The target is a lysozyme from an uncultured Caudovirales phage.

Target sequence: MSDWLDLAIPLVASFEGCQKKRDGLVYPYLDTLAKPPVWTRGYGRTYGITEGSPGITPDEARRELGAGLSAYAVKCLKLAPALATRPECLAAVVSWSWNCGIGALRVSRLRTAINGEKWETAQTLLKKPRTAGGVEYLGLVRRREAEAALFERGIKNG

Starting minibinder sequence: MNLKDFMSDEELEDFEEIVEIQFKNIEEMVEELKKEGKSKSKEELKKEVKKMYKRYGRQLKIVLKATGHSMAIEIAFELLKKLLKKDLKEISQ

Here is the predicted structure of the unmutated complex.
Amino acid sequence: MSDWLDLAIPLVASFEGCQKKRDGLVYPYLDTLAKPPVWTRGYGRTYGITEGSPGITPDEARRELGAGLSAYAVKCLKLAPALATRPECLAAVVSWSWNCGIGALRVSRLRTAINGEKWETAQTLLKKPRTAGGVEYLGLVRRREAEAALFERGIKNG
Amino acid sequence: MNLKDFMSDEELEDFEEIVEIQFKNIEEMVEELKKEGKSKSKEELKKEVKKMYKRYGRQLKIVLKATGHSMAIEIAFELLKKLLKKDLKEISQ
């Protein structure tokens, strides 16, 4: 299980960014793109975060990311147990679900393909462009490609 | 063994949700096998379903261990056996 986490943290951190750094600490900010707006800290943590939440070090932010990704991995494994023996695939799907939401995985053809061990089909589905507000973004395309490349390693290594 | 004696209400709800998800996954996989096996004999389809259940059981065991539900593995396998019997009976009809 920890093998997947060592892969997932750098992948997610490279795309999520770590906002509101000041004097070597990471502070809460209000994410106004969320509806409703939500207080956020570090690499997208919202649970338990308020305006008054303390600043944390970058290392603490990465550890919080690891804890959050671990919780997401549990959700992903419940939906798609075939990921349990393929750490690269698990890491890729956790990154995808972190970005798209666990609900998106739950209703997706991606989940169905993984459960049926249709691995090449799953990789193709994972690569699909991601839009925001109906607009395709190069940052999302690049993220999907990175996730798909990691997923491919799990196909070859499994 | 009664899992309520060993679990908080929250832990029991989590386990019940896991069971429901697995039933849905199995239902989907069996339906996919039936679609792919329209030209197969009933006996060939039954063999494929048994194979899928064996694979899924191994994967589920790993997940239950990894998620802190090791005590539920035997119960999960008994449920898988019952589901397998039901699916095989339905294919025979």

All structures and binding effects described here are computed predictions, not measurements.

The first trial makes the binder mutation Glu36→Trp in helix 1, where the glutamate forms a salt bridge with target Lys118. The change is predicted to be severely damaging, and the variant has no reliable pose. In this arrangement, a bulky neutral ring is probably a poor substitute for a charge partner.

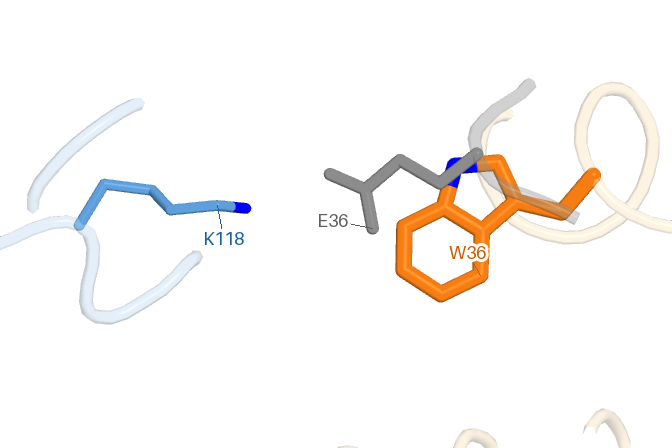
Glu36→Trp overlaid on the earlier pose near target Lys118, with the old side chain gray, the new one orange and the target blue. The close-ups each come from a single predicted structure, whose polar contacts are dashed; the text counts only contacts that most of the models share.

Ile62→Val and Thr67→Val come together in helix 2, where Ile62 rests on target Ala84 and Thr67 grazes target Val74. The pair is predicted to diminish binding. The new contacts are uncertain; the shorter side chain at 62 may fall short of Ala84, but neither mutation is tested alone.

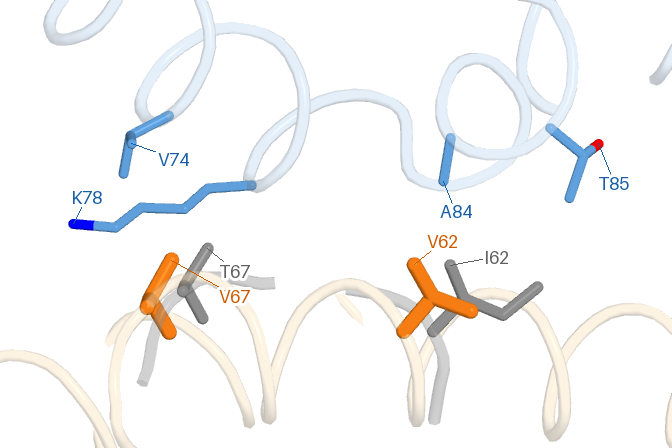
Ile62→Val and Thr67→Val with target Val74, Lys78, Ala84 and Thr85.

The next trial combines Gln22→Lys, Asn25→Lys and Glu28→Gln in helix 1. Gln22 hydrogen-bonds to the backbone of target Lys78, and Asn25 to target Arg111, Asn115 and the Leu79 backbone, while Glu28 pairs with Arg111. This variant is predicted to bind far more weakly and cannot be placed with confidence. Adding positive charge near a target lysine and arginine while removing an acid plausibly causes repulsion.

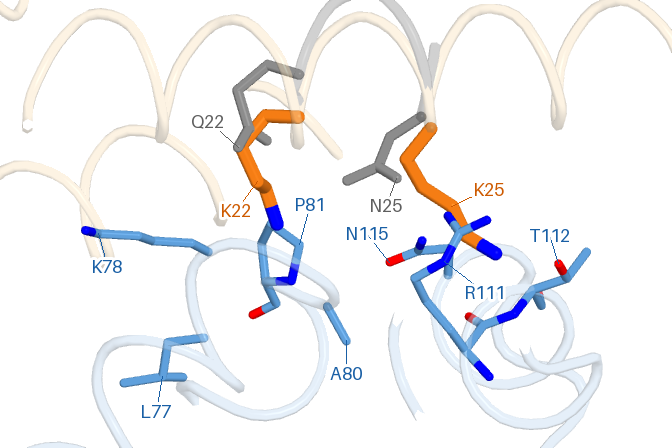
Asn25→Lys and Gln22→Lys overlaid on the earlier pose, near target Lys78, Arg111 and Asn115.

Asp87→Asn neutralizes a helix 3 residue that has no lasting contact with the target. It is predicted to be advantageous, and this variant becomes the running best. Asn87 also stays off the interface, although binder Glu28 gains a hydrogen bond to target Thr112, so any benefit is presumably indirect.

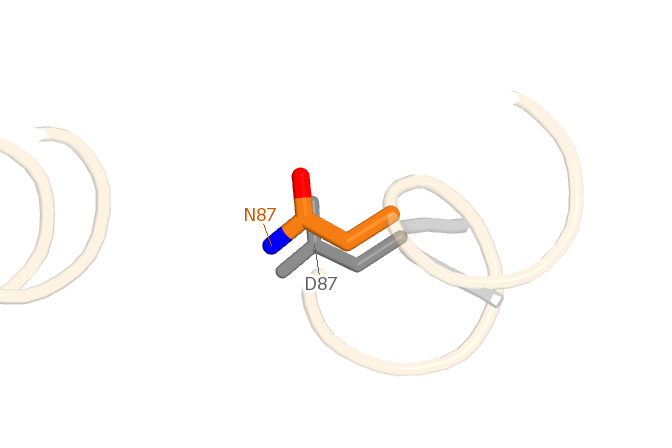
Asp87→Asn, with no target residue close enough to show.

Asn25→Arg and Val63→Leu alter both the asparagine bonded to target Leu79, Arg111 and Asn115 and a helix 2 valine lying against target Leu77 and Pro81. Together they are predicted to diminish binding sharply. No dependable pose emerges. Arginine may repel Arg111, and either larger side chain could crowd the interface.

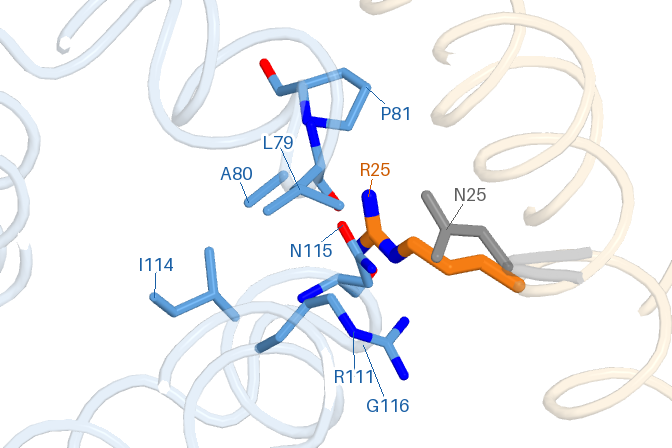
Asn25→Arg overlaid on the earlier pose, near target Leu79, Arg111 and Asn115.

Asn25→Met replaces the same hydrogen-bonding residue, alongside Glu32→Met at a helix 1 site with no steady partner. Much weaker binding is predicted, and the placement is unresolved. Methionine cannot reproduce the amide's hydrogen bonds, a likely cost, though Met32 may contribute.

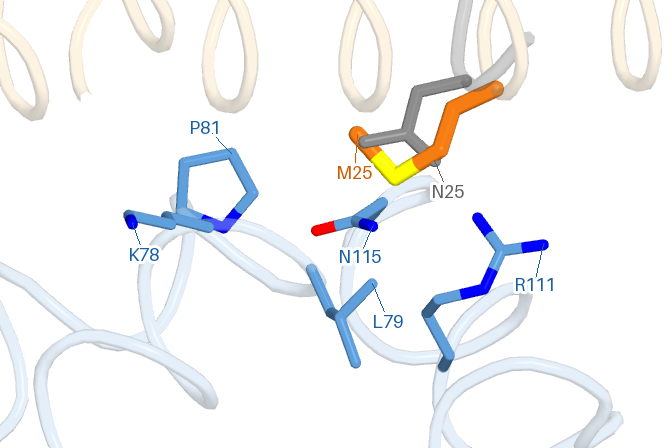
Asn25→Met with target Leu79, Pro81, Arg111 and Asn115.

In helix 2, Leu60→Phe enlarges a residue that only brushes target Pro81. The mutation is predicted to be highly damaging and leaves no trustworthy pose. So slight a contact explains little; the ring may instead disturb the packing of the binder's own helices.

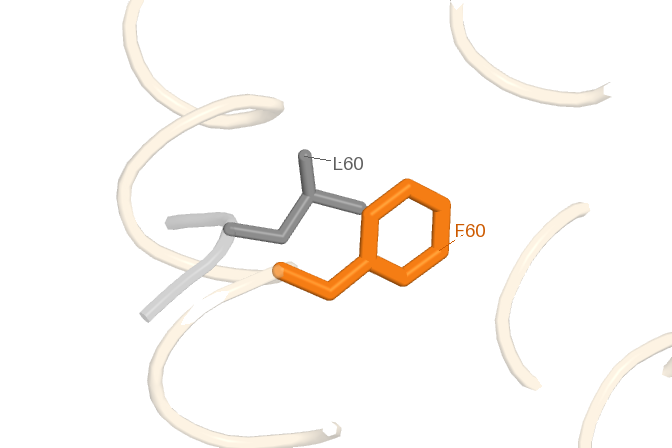
Leu60→Phe, with no target residue within drawing range.

Phe23→Leu trims a helix 1 residue that does not engage the target. The variant is predicted to bind more weakly. Leu23 makes no contact either, while binder Glu17 gains a salt bridge to target Arg106 and binder Arg55 loses its hydrogen bond to the target's Asn115 backbone. These changes do not clearly account for the result.

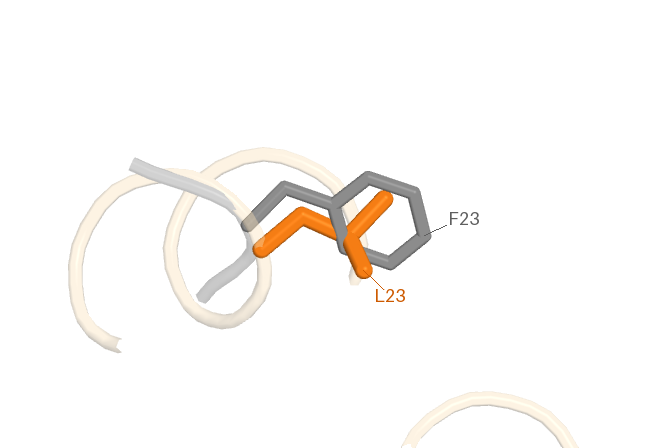
Phe23→Leu, with no target residue near enough to appear.

Asp14→Glu and Glu36→Pro change two helix 1 acids, which pair with target Lys78 and Lys118 respectively. The combination is predicted to diminish binding greatly, and its contacts cannot be assigned. Proline removes a charge and may distort the helix, while the longer glutamate could suit Lys78 less well.

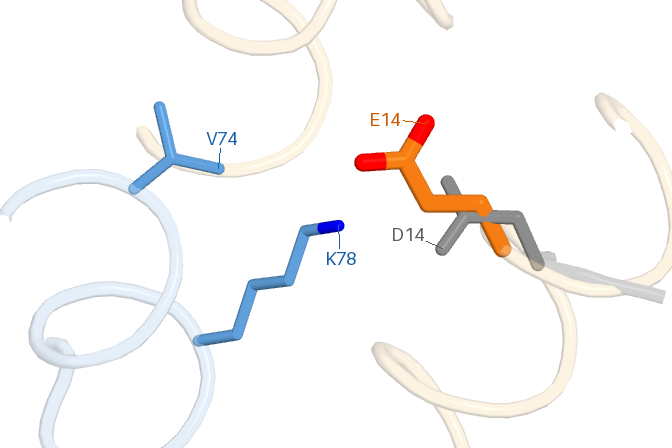
Asp14→Glu overlaid on the earlier pose, beside target Val74 and Lys78.

Thr67→Met lengthens a side chain that sits against target Val74 in the running best. It is predicted to be tolerated, with binding essentially unchanged, and is not kept. Methionine reaches target Lys78 as well as Val74, but binder Arg55 loses its bond to the target backbone, perhaps offsetting the added packing.

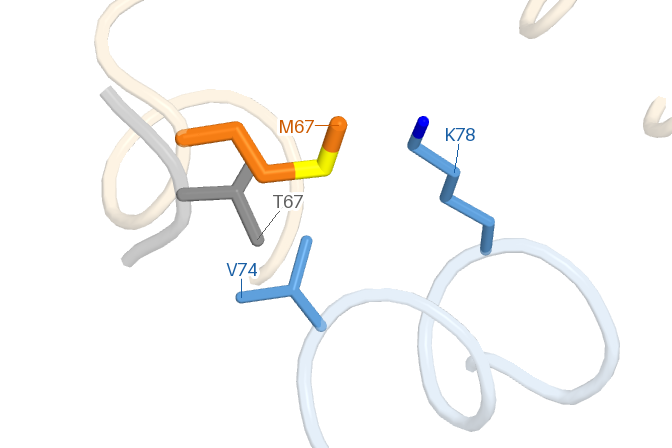
Thr67→Met with target Val74 and Lys78.

Asn25→Met, Glu28→Ser and Ala66→Phe are tried together. Asn25 and Glu28 hold the polar network around target Arg111, whereas Ala66 in helix 2 has no regular contact. The set is predicted to be damaging. Without a reliable pose, loss of that network is only a plausible explanation.

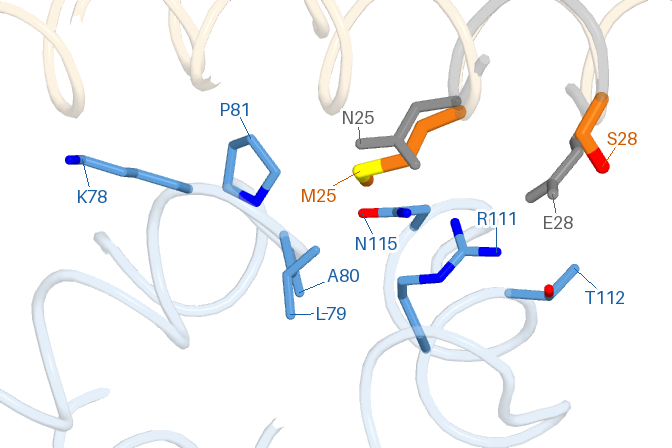
Asn25→Met and Glu28→Ser overlaid on the earlier pose, near target Arg111, Thr112 and Asn115.

Another trial joins Glu28→Ser and Ala66→Phe with Leu84→Phe in helix 3. Of the old residues, only Glu28 engages the target, at Arg111 and Thr112. This combination is predicted to boost binding greatly, and all three mutations enter the running best. Phe66 lies across target Met1, Ala73, Val74 and Leu77, while Ser28 and Phe84 make no steady contact. The binder also shifts: Ile21 and Gln22 settle on target Pro81, and Asn25 against target Asn115, giving up their contacts with target Leu79 and the Lys78 backbone. Covering a nonpolar patch with a ring probably helps, but the preceding trial also had Phe66 and Ser28, so retaining Asn25, adding Phe84 or both appear to matter.

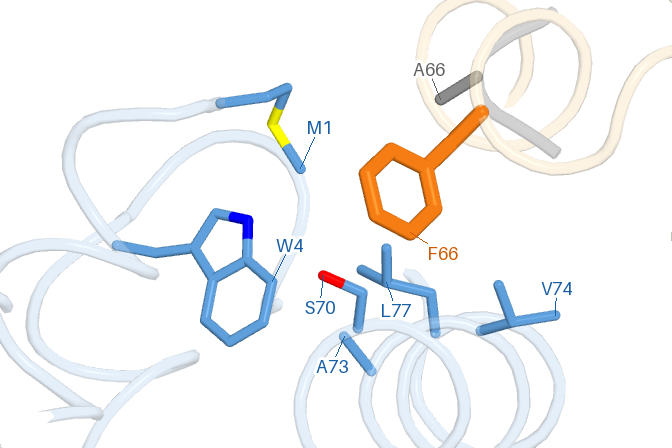
Ala66→Phe with target Met1, Trp4, Ser70, Ala73, Val74 and Leu77.

In the shifted pose, binder Glu32 forms a salt bridge with target Lys118, and binder Thr67 leans on target Lys78. Making Glu32→Met and Thr67→Met together is predicted to be strongly damaging. Met32 still touches Lys118, Met67 meets target Val74 and Lys78, and binder Arg55 adds packing against target Glu117. The lost charge pair is the likelier cause, since Met67 alone was tolerated, albeit in the earlier pose.

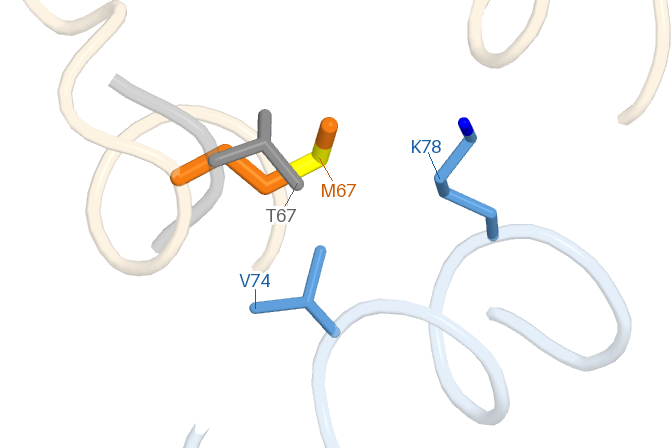
Thr67→Met beside target Val74 and Lys78.

Glu36→Ala is paired with Tyr56→Lys. Glu36 no longer has a target partner, while Tyr56 in helix 2 touches target Glu117 and hydrogen-bonds to the target's Asn115 backbone. The variant is predicted to bind more tightly and becomes the running best. Lys56 keeps the hydrogen bond and adds a salt bridge to Glu117, which binder Met29 now touches too. Better charge matching is a reasonable explanation, although the two mutations are not separated.

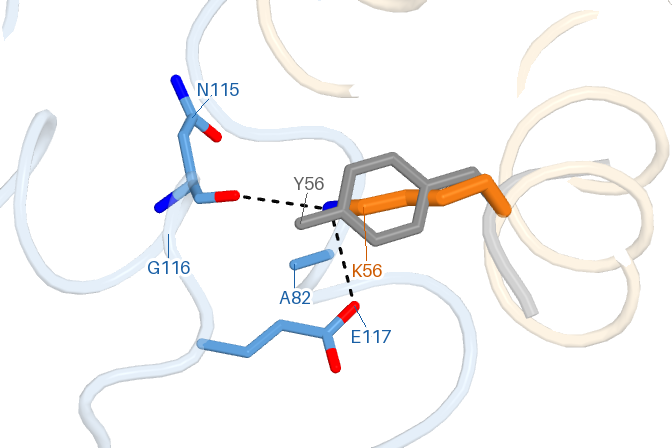
Tyr56→Lys with target Ala82, Asn115, Gly116 and Glu117.

Glu32→Tyr exchanges the acid paired with target Lys118 for an aromatic ring. It is predicted to diminish binding. Tyrosine lies against the lysine without a salt bridge, as methionine did, suggesting that packing cannot replace charge here.

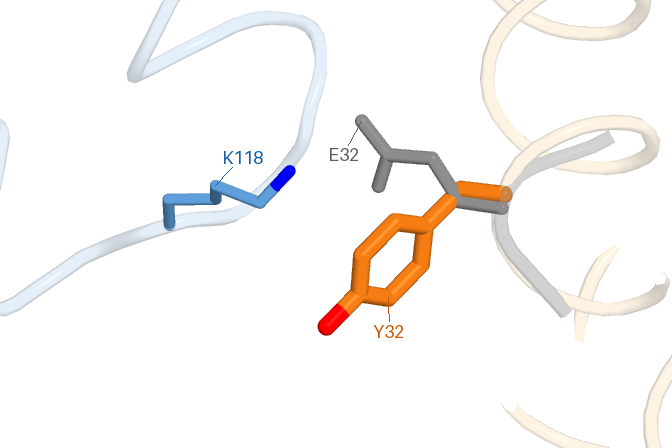
Glu32→Tyr beside target Lys118.

Phe66→Leu shrinks the residue covering target Met1, Ala73, Val74 and Leu77. The mutation is predicted to be tolerated, with no clear gain or loss, and Phe66 stays. Leucine only skims Met1 and Leu77, so the ring's full coverage seems dispensable.

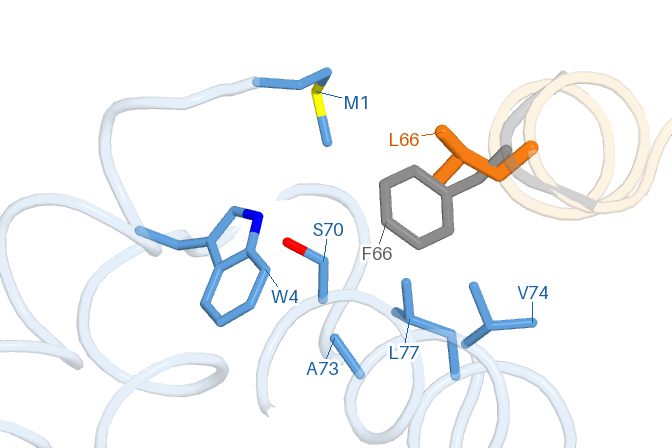
Phe66→Leu with target Met1, Ala73, Val74 and Leu77.

Gln22→Val places a short, branched side chain where glutamine rests on target Pro81. Weaker binding is predicted. Valine still meets Pro81, but binder Arg58 and Gln59 lose their packing against target Thr85 and Pro81 respectively. Valine is less suited to helices and may subtly change how the binder sits.

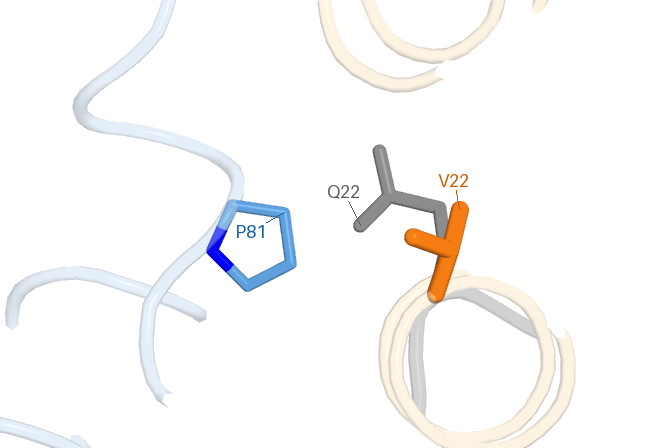
Gln22→Val beside target Pro81.

Phe6→Ile, in a loop, and Glu11→Gln, in helix 1, alter residues without steady target contacts, and come with Phe66→Ala over the nonpolar patch. The three are predicted to be damaging. Ala66 makes only glancing contact with target Val74 and Leu77. Alanine may be too small where leucine suffices, though the other mutations could share responsibility.

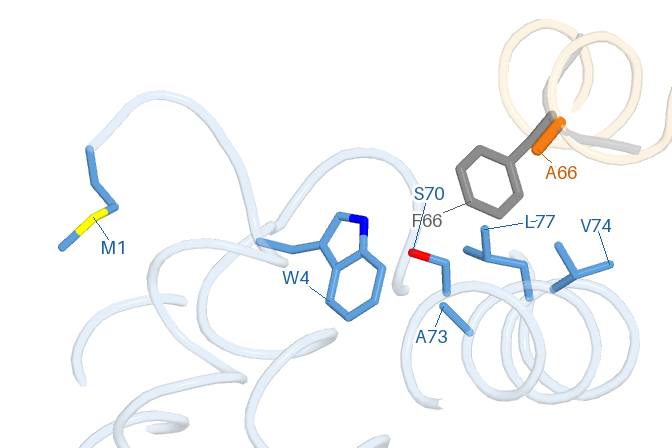
Phe66→Ala with target Met1, Ala73, Val74 and Leu77.

The overall best design carries Glu28→Ser, Glu36→Ala, Tyr56→Lys, Ala66→Phe, Leu84→Phe and Asp87→Asn, and is predicted to bind far more tightly than the starting minibinder.

Final sequence: MNLKDFMSDEELEDFEEIVEIQFKNIESMVEELKKAGKSKSKEELKKEVKKMYKRKGRQLKIVLKFTGHSMAIEIAFELLKKLFKKNLKEISQ

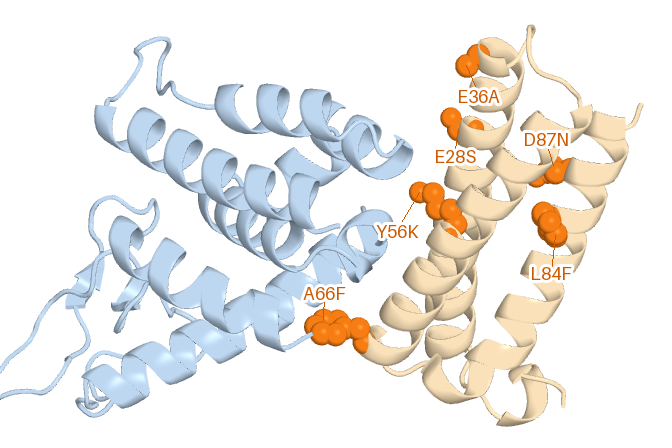
The final complex, with the target pale blue, the binder pale orange and side chains that differ from the start as orange spheres.

Against this target, the predictions favor two helices that combine nonpolar packing with matched charges. Binder Ile21, Gln22, Gln59 and Val63 gather around target Pro81, and binder Ile62 covers target Ala84. A sizeable hydrophobic residue at binder position 66, phenylalanine or leucine, suits the patch around target Met1 and Leu77. Acids at binder positions 14 and 32 meet target Lys78 and Lys118, while bases at 55 and 56 meet target Glu117.

The predictions also favor keeping binder Asn25 against target Asn115, although every variant that replaced it carried other mutations. They disfavor trading the acid at 32 for neutral bulk, placing valine at 22 and, more tentatively, adding positive charge near target Arg111. Binder Phe23 and Leu60 are best retained too, since changing either is predicted to weaken binding despite their having little or no contact with the target.